# Minibinder substitutions against a peptidase S9 domain protein

The target was the peptidase S9 prolyl oligopeptidase catalytic domain-containing protein from a candidate division WOR-3 bacterium.

Target sequence: MKEIKRVGDSLGWILATCHKSKKRRDFWQNDQDIIKTYQKLVGNYPVDSSRIFLYGFSAMGVQALLELFLHPERFRGVIAVCAHSQALSFARWEKLKGKLVYLVSREKDWNLAENHYLHQIFREKGVLDTLVITPGEHSIGDLKELLKASIWLERNR

Starting binder sequence: MKIKLRVRVSEEEIIVKDKNGKERKVRLTIYDLTFEDDDGEPLKYLLVLMSSDDDDDDDLVFLLPPPYKKKN

Folding the sequences together gives this model.
């Protein structure tokens, strides 16, 4: 319990810091960074390459969805927090059947309606998704929320 | 049920090229997480944060591998 609290506080701070900026990064430049990171991780760590997930907040939630849509052979699923539906135009739905998507939205987030739309489309196209709506505004959340999402991903494999 | 979390942290860098061929650095902060309860097998995964030298602290997180149920 003591170690969990200390790490949770540290990780929560890091995650909050990472989501402070909403400035647009070039999604295609980000894709190159993600490819290189993916290659390094699968090459240097004993990971199950069929169980790789991406987690992102806001613009990075959109980036995560984009990566799943562009590279379904690399990623099993996505946790997208307060994301937008912008990446949908890149979906090749036959390649996405059975992929896992955990959507988080906030009651007062301007992106709430976009997440309802994402949920509707994923249901129609055979993506295994869930939409979790919590109180509050546009925010990344904490380690407990990430853990819940991770458990959902594991349960639905 | 009590849950213990053990964390190991490391940092790595990779060099990537933008579409103009110019090199940039991407920092990886790697959290090796182990969740243990009193009577279960540990759940392990890597949480990897990507950040760039010149961005506004936007990060994408890799989850590798996902948490597992008990191994047989």
């Amino acid at each position: 319990m003591k170690e969990i609290k200390r790490v949770g506080d540290s990780l929560g701070w890091i995650l909050a810091t990472c989501h402070k900026s909403k400035k647009r990064r070039d999604f295609w430049q980000n894709d190159q960074d993600i490819i290189k990171t993916y290659q390094k991780l699968v090459g240097n760590y004993p990971v199950d390459s069929s169980r790789i997930f991406l987690y992102g907040f806001s613009a990075m939630g959109v980036q995560a969805l984009l990566e799943l849509f562009l590279h379904p052979e690399r990623f099993r699923g996505v946790i997208a927090v307060c994301a937008h539906s912008q990446a949908l135009s890149f979906a090749r739905w036959e390649k996405l059947k059975g992929k896992l998507v955990y959507l988080v939205s906030r009651e007062k987030d301007w992106n709430l309606a976009e997440n309802h739309y994402l949920h509707q489309i994923f249901r129609e196209k055979g993506v295994l998704d869930t939409l979790v709506i919590t109180p509050g505004e546009h925010s990344i959340g904490d380690l407990k929320e990430l853990l819940k999402a991770s458990i959902w991903l594991e349960r639905n494999r | 049920m009590k849950i213990k979390l053990r964390v190991r942290v490391s940092e790595e860098e990779i060099i990537v090229k933008d579409k103009n061929g110019k090199e940039r650095k991407v920092r990886l902060t790697i959290y090796d997480l182990t969740f243990e309860d009193d009577d279960g097998e540990p759940l392990k995964y890597l949480l990897v944060l990507m950040s760039s030298d010149d961005d506004d602290d936007d990060d994408l997180v890799f989850l590798l591998p996902p948490p597992y149920k008990k191994k047989n």

Every structure and binding effect described here was predicted by computation, not measured.

## Strand 4 and the acidic loop before it

Phenylalanine in place of the binder's Leu5 and alanine in place of Leu63 gave a predicted regression from the template, the best design so far (here, the starting one). Leu5 had touched target Val7, while Leu63 had backbone-bonded to target Phe53 and rested against Phe53 and Tyr55. The variant could not be placed reliably. Alanine may have left that aromatic surface uncovered, though either substitution could have been responsible.

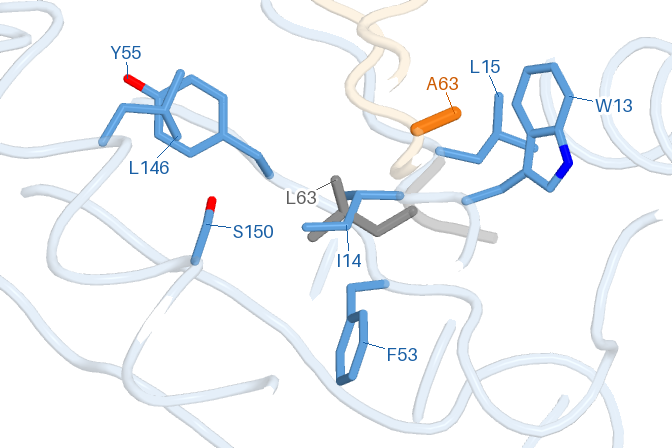
Alanine in place of binder Leu63 near target Phe53 and Tyr55, with the old side chain gray, the new one orange and target residues blue. Dashes in these pictures mark polar contacts in a single prediction; the text goes by what most predictions agree on, which may be fewer bonds.

With leucine in place of Val61 and glutamine in place of Lys69, the binder was expected to track the template closely. Leu61 kept the backbone hydrogen bond to target Tyr55 and also reached Ile14 and Cys18, while Gln69 found no lasting partner. Binder Leu5 and Leu63 lost contact with target Val7 and Tyr55 respectively, perhaps cancelling any gain.

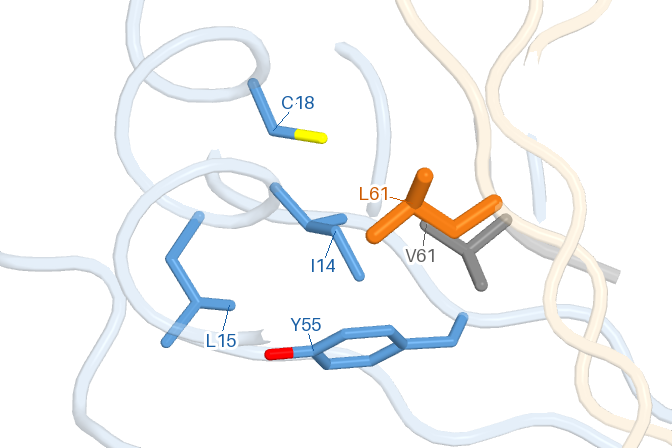
Leucine in place of binder Val61, with target Ile14, Cys18 and Tyr55.

Methionine in place of Leu5 and glutamate in place of Asp58 left predicted binding much as it was. In a shifted pose, the flexible Met5 extended beyond target Val7 to Leu11 and Leu143. Glu58, however, only brushed target Ser21 and Met60, against which the aspartate had rested.

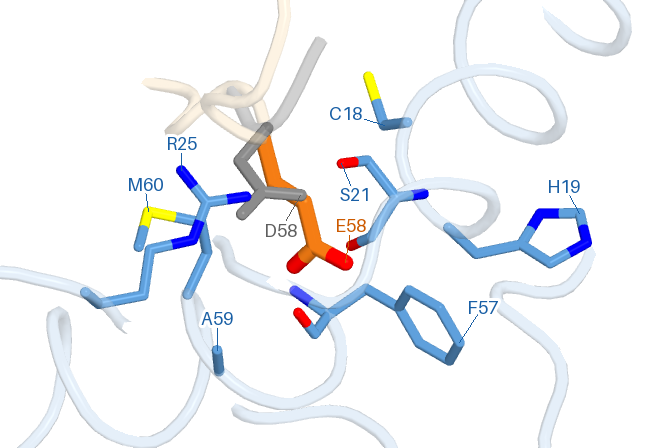
Glutamate in place of binder Asp58, with target Cys18, Ser21 and Met60.

The predicted effect of glutamate in place of Asp59 was neutral. The aspartate had leaned on target Cys18, whereas the longer glutamate merely grazed Tyr55 and Met60. That loop contact apparently mattered little, and the starting design remained the template.

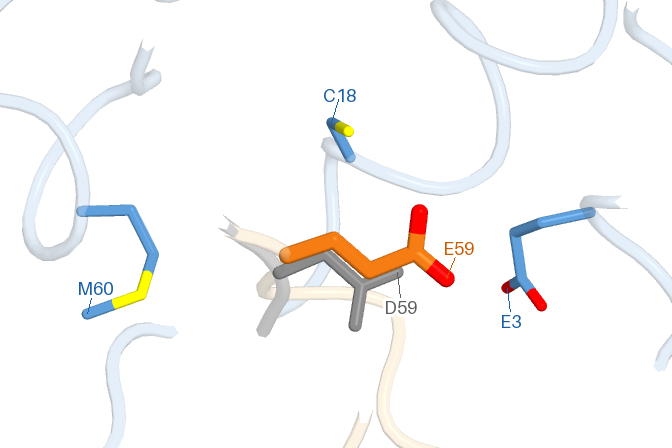
Glutamate in place of binder Asp59, with target Cys18 and Met60.

## The amino terminus and the target's Leu147 helix

For the variant with valine in place of Arg6 and glutamate in place of Tyr45, predicted affinity improved greatly. Arg6 had only skimmed target Glu3, but the nonpolar Val6 settled against Val7. Glu45 accepted a hydrogen bond from target Ser150, which the tyrosine had hardly reached. Binder Met1 also came to lie on target Leu147, Lys148 and Ile151, although Leu5 left Val7. The credit could not be divided, and both substitutions entered the template.

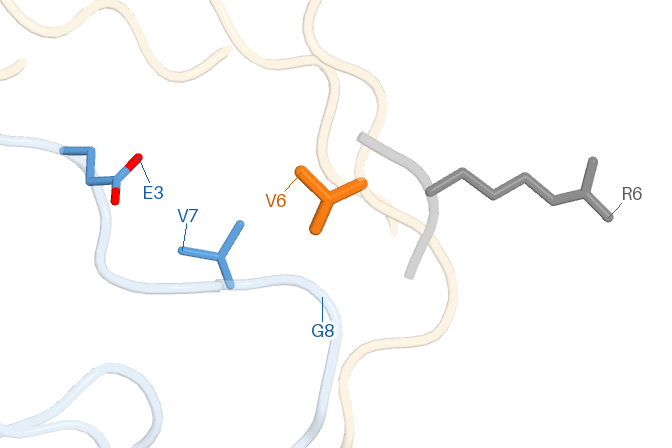
Valine in place of binder Arg6, with target Glu3, Val7 and Gly8.

Proline in place of Val26 and leucine in place of Asp55 brought a large predicted regression. Pro26 still touched target Asp33 and Leu55 reached Leu143, but the binder moved. It formed new backbone bonds to target Thr17 and His19 while its Met1 left the Leu147 helix. Proline lacks a backbone NH and may have distorted strand 2.

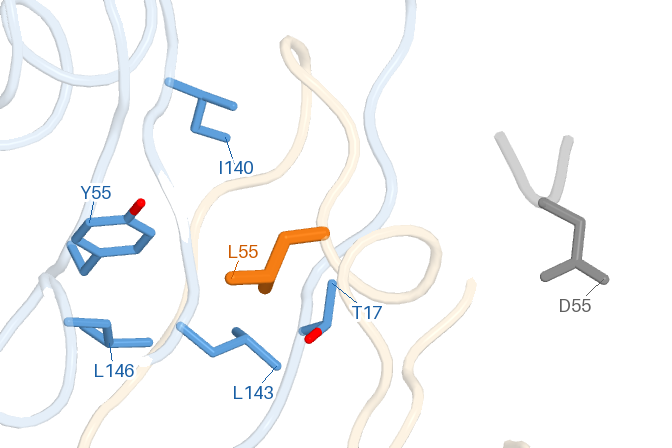
Leucine in place of binder Asp55 near target Leu143 and Leu146, with the old binder laid onto the new pose.

As long as it carried asparagine in place of Ile3 and threonine in place of Ser10, the binder was expected to fall far short of the template. Ile3 had nestled against target Gly8, Leu143 and Leu147, whereas Asn3 only grazed Leu11. Position 10 stayed marginal to target Tyr45. The pose changed and binder Met1 again lost its hold, suggesting that a polar amide suited this greasy patch poorly.

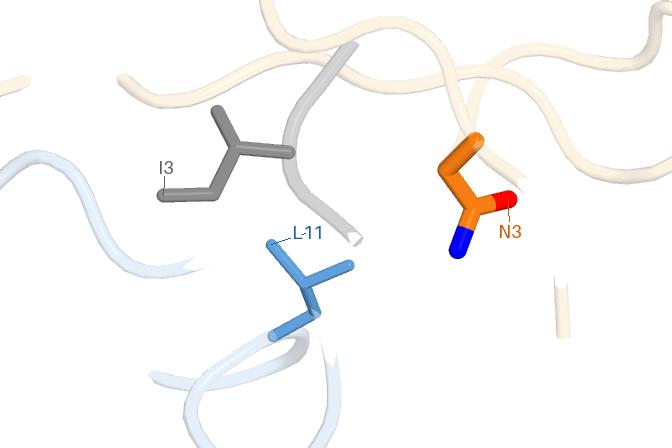
Asparagine in place of binder Ile3 near target Leu11, with the old binder laid onto the new pose.

Tyrosine in place of Leu63 and glutamine in place of Pro66 weakened predicted binding. Tyr63 kept the backbone bond to target Phe53, but its ring lay toward Ser150 and Leu153 instead of Tyr55. Gln66 lost the proline's backbone hydrogen bond to target Arg51, and binder Asp37 lost its salt bridge to target Arg155. Any of these losses could have contributed.

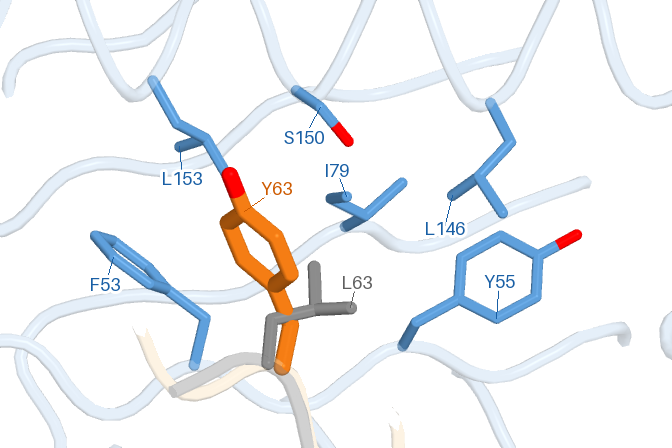
Tyrosine in place of binder Leu63, with target Phe53, Tyr55, Ser150 and Leu153.

## Strand 2 and the target's Asp33

The predicted effect of isoleucine in place of Val26 was an improvement, and this variant became the template. Both side chains rested on target Asp33. Elsewhere, binder Tyr31 gained target Ile14, while binder Met1 and Val16 lost target Lys148 and Asp33 respectively. These contacts did not clearly explain the gain. Isoleucine keeps valine's strand-favoring branched shape, and its extra carbon may have filled the space better.

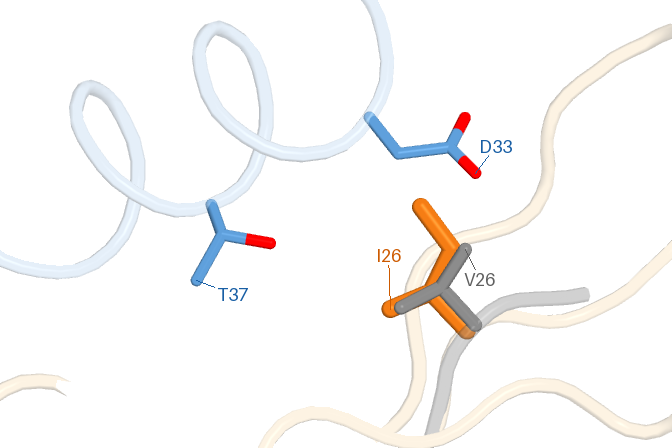
Isoleucine in place of binder Val26, with target Asp33 and Thr37.

For the variant with isoleucine in place of Asp18 and tyrosine in place of Arg24, predicted affinity declined sharply. Position 18 went from slight contact with target Gln29 to nothing steady. Tyr24 hydrogen-bonded to target Gln29 and Asp33 but, being neutral, could not replace the arginine's salt bridge to Asp33. That loss may have helped displace the binder, whose acidic loop left target Lys22 and Arg25.

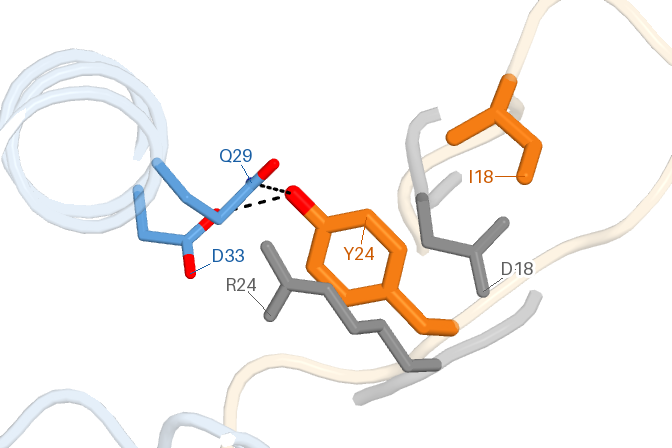
Tyrosine in place of binder Arg24 and isoleucine in place of Asp18, with target Gln29 and Asp33.

Glycine in place of Ile26 and tyrosine in place of Glu45 produced a steep predicted regression. No dependable pose emerged. Glycine removed the side chain that had covered target Asp33 and probably loosened the strand, while tyrosine removed the carboxylate bonded to target Ser150. The starting design had docked with Tyr45, which cast some suspicion on the glycine.

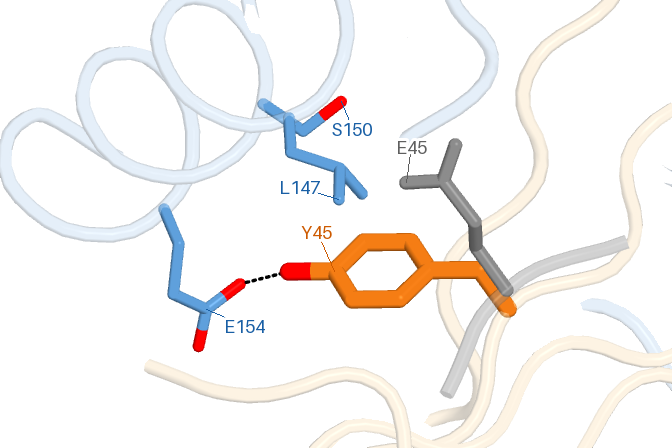
Tyrosine in place of binder Glu45, with target Leu147, Ser150 and Glu154.

## The hydrophobic face of strand 4 and the helix beside it

With aspartate in place of Arg8 and methionine in place of Leu64, the binder was expected to underperform the template. Position 8 had no steady target partner in either form, and Met64 met the same target Leu41, Val47 and Ile52 as the leucine. Local contacts therefore explained little. Farther off, binder Ile14, Asp57 and Phe62 lost target Lys36, Arg25 and Phe75 respectively.

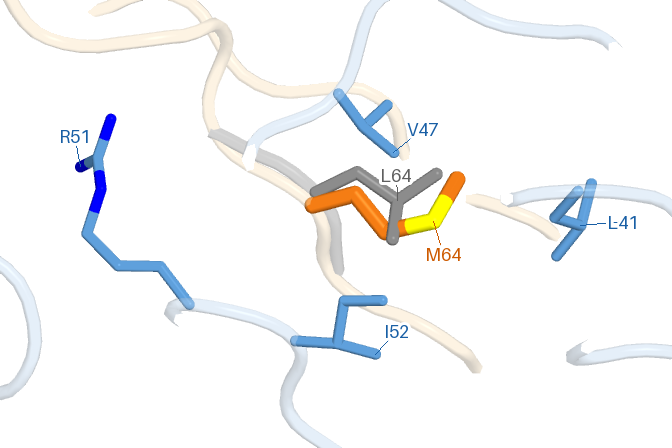
Methionine in place of binder Leu64, with target Leu41, Val47 and Ile52.

Methionine in place of Leu60 weakened predicted binding. It retained the leucine's contacts with target Ile34, Leu54 and Met60 and added Gln63 and Ala64. Yet the pose shifted, taking binder Met1 and Ile3 off target Leu147. The longer chain may have gained its local contacts at the expense of the overall fit.

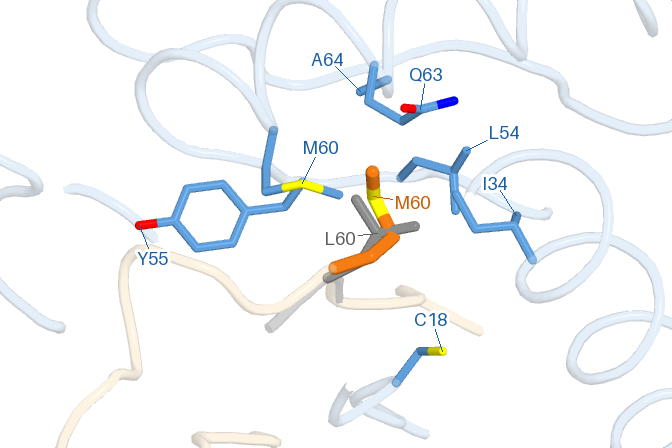
Methionine in place of binder Leu60, with target Ile34, Leu54, Met60, Gln63 and Ala64.

The predicted effect of aspartate in place of Glu12 and glutamine in place of Ile26 was a large reduction. Glu12 had formed a salt bridge to target Lys40 and a hydrogen bond to target Tyr45, and Ile26 had covered Asp33. The variant's position was uncertain. Aspartate may have been too short to serve both partners, or glutamine a poor stand-in for a branched hydrocarbon.

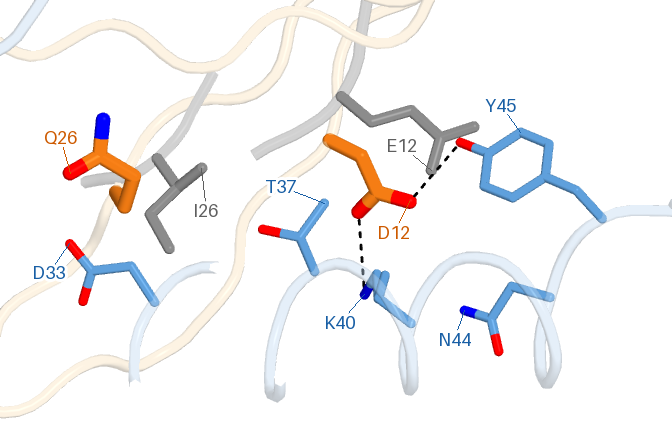
Aspartate in place of binder Glu12 and glutamine in place of Ile26, with target Asp33, Lys40 and Tyr45.

For the variant with asparagine in place of Phe62 and threonine in place of Pro65, predicted affinity fell steeply. Phe62 had sat among target Thr37, Tyr38, Leu41, Leu54 and Phe75, and Pro65 against Arg51 and Phe53. No trustworthy complex was obtained. A small polar amide would be expected to fill the phenylalanine's pocket badly, although losing the rigid proline may also have mattered.

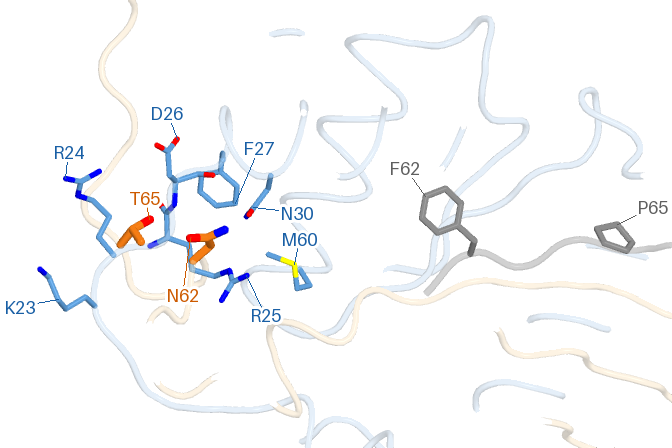
Asparagine in place of binder Phe62 and threonine in place of Pro65, with the variant laid onto the earlier design's pose and target Arg25, Phe27, Asn30 and Met60 drawn.

## The rim of the interface and the strand pairing

Valine in place of Met1 and arginine in place of Ile26 amounted to a large predicted regression. Met1 had spanned target Lys144, Leu147 and Ile151, a long reach for valine. Arginine might seem a natural partner for target Asp33, but the variant had no reliable pose in which to show such a pairing.

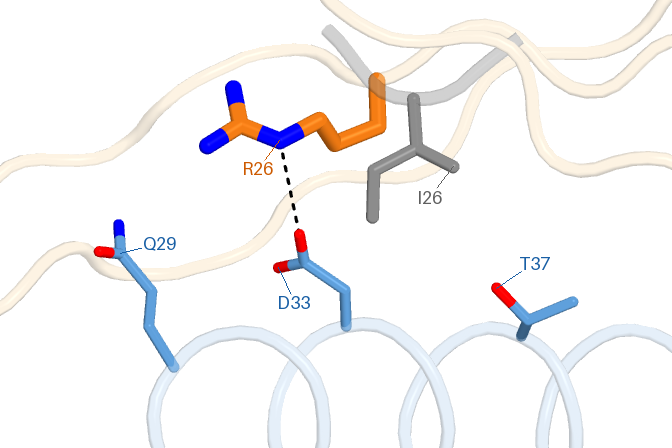
Arginine in place of binder Ile26, with target Gln29, Asp33 and Thr37.

As long as arginine in place of Glu13 and glutamate in place of Asp37 were included, the binder was expected to trail the template badly. Position 13 lost its faint contact with target Lys40, and Glu37 only grazed target Ile151, where the aspartate had rested. The binder shifted, and its acidic loop left target Lys22 and Arg25. Repulsion between Arg13 and target Lys40 was one possible cause.

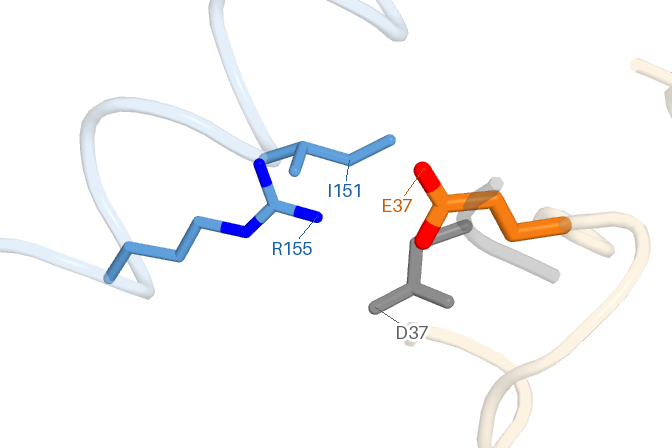
Glutamate in place of binder Asp37, with target Ile151 and Arg155.

Isoleucine in place of Leu63 and glutamate in place of Tyr68 strengthened predicted binding. Ile63 preserved the backbone bond to target Phe53 and extended its side-chain contact from Phe53 to Tyr55 and Ile79. Tyr68 had lacked a steady partner, whereas Glu68 lay against target Arg51 and formed a salt bridge with Arg157. Closer packing and complementary charge were both plausible contributors, and both substitutions joined the template.

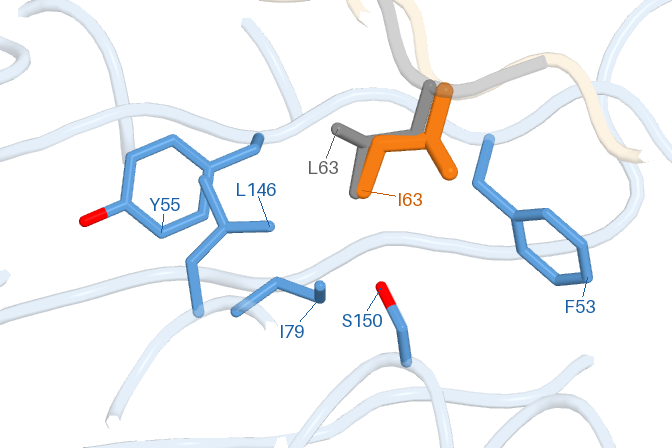
Isoleucine in place of binder Leu63, with target Phe53, Tyr55 and Ile79.

The predicted effect of lysine in place of Arg24 and leucine in place of Phe62 was a severe reduction. Lys24 kept the salt bridge to target Asp33 but lost Gln29. Leu62 held target Tyr38 and Leu54 while giving up Ile34, Thr37, Leu41 and Phe75, and the pose shifted. Hydrophobicity alone seemed insufficient for this pocket, though the lysine may have shared responsibility.

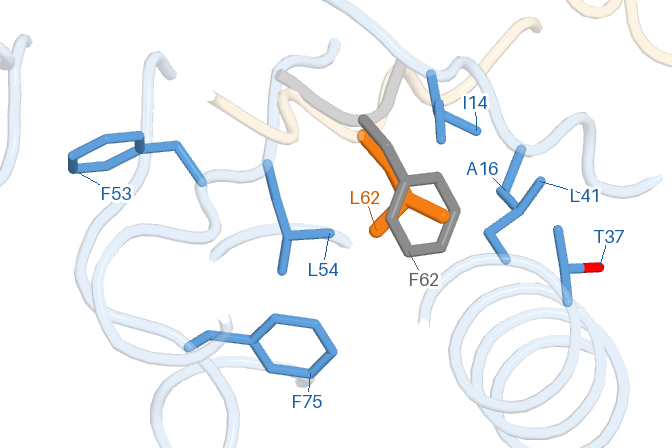
Leucine in place of binder Phe62, with target Thr37, Leu41, Leu54 and Phe75.

## The interface as a whole

The best design carried Val6, Ile26, Glu45, Ile63 and Glu68. It was predicted to bind far better than the starting design, with a confidently modelled interface.

Final binder sequence: MKIKLVVRVSEEEIIVKDKNGKERKIRLTIYDLTFEDDDGEPLKELLVLMSSDDDDDDDLVFILPPPEKKKN

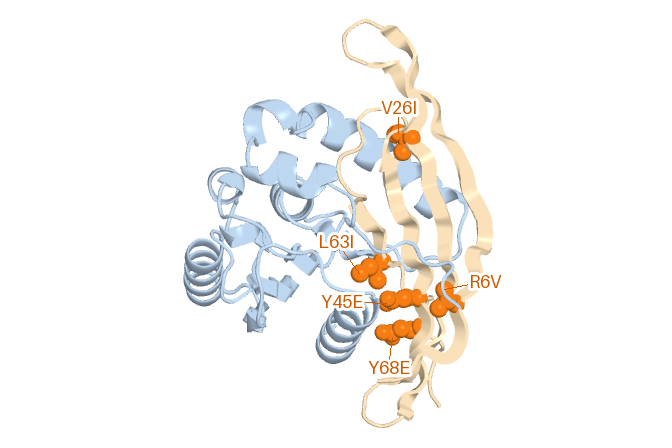
The final complex, with the target pale blue, the binder pale orange and side chains that differ from the start as orange spheres.

The predictions favored a binder strand paired through the backbone at positions 61 and 63 with target Tyr55 and Phe53. Along it they preferred leucine at 60 and 64, a large aromatic ring at 62 for the pocket around target Tyr38 and Phe75, and a branched aliphatic side chain at 63. Binder Met1 and Ile3 supplied hydrophobic cover for the target's Leu147 helix, with the nonpolar Val6 nearby. Isoleucine was favored at 26, the only gain traced to a single substitution.

Around this core, the favored polar pairs were binder Glu12 with target Lys40 and Tyr45, Arg24 with target Asp33, Asp37 with target Arg155, Glu45 with target Ser150, and Glu68 with target Arg157.

The predictions argued against methionine at 60. More tentatively, because these came in paired substitutions, they disfavored small or polar residues at 3 and 62, alanine or tyrosine at 63, replacing the prolines at 65 and 66, and proline, glycine or long polar chains at 26. Added local contact was not enough when the binder's amino terminus came away from the target.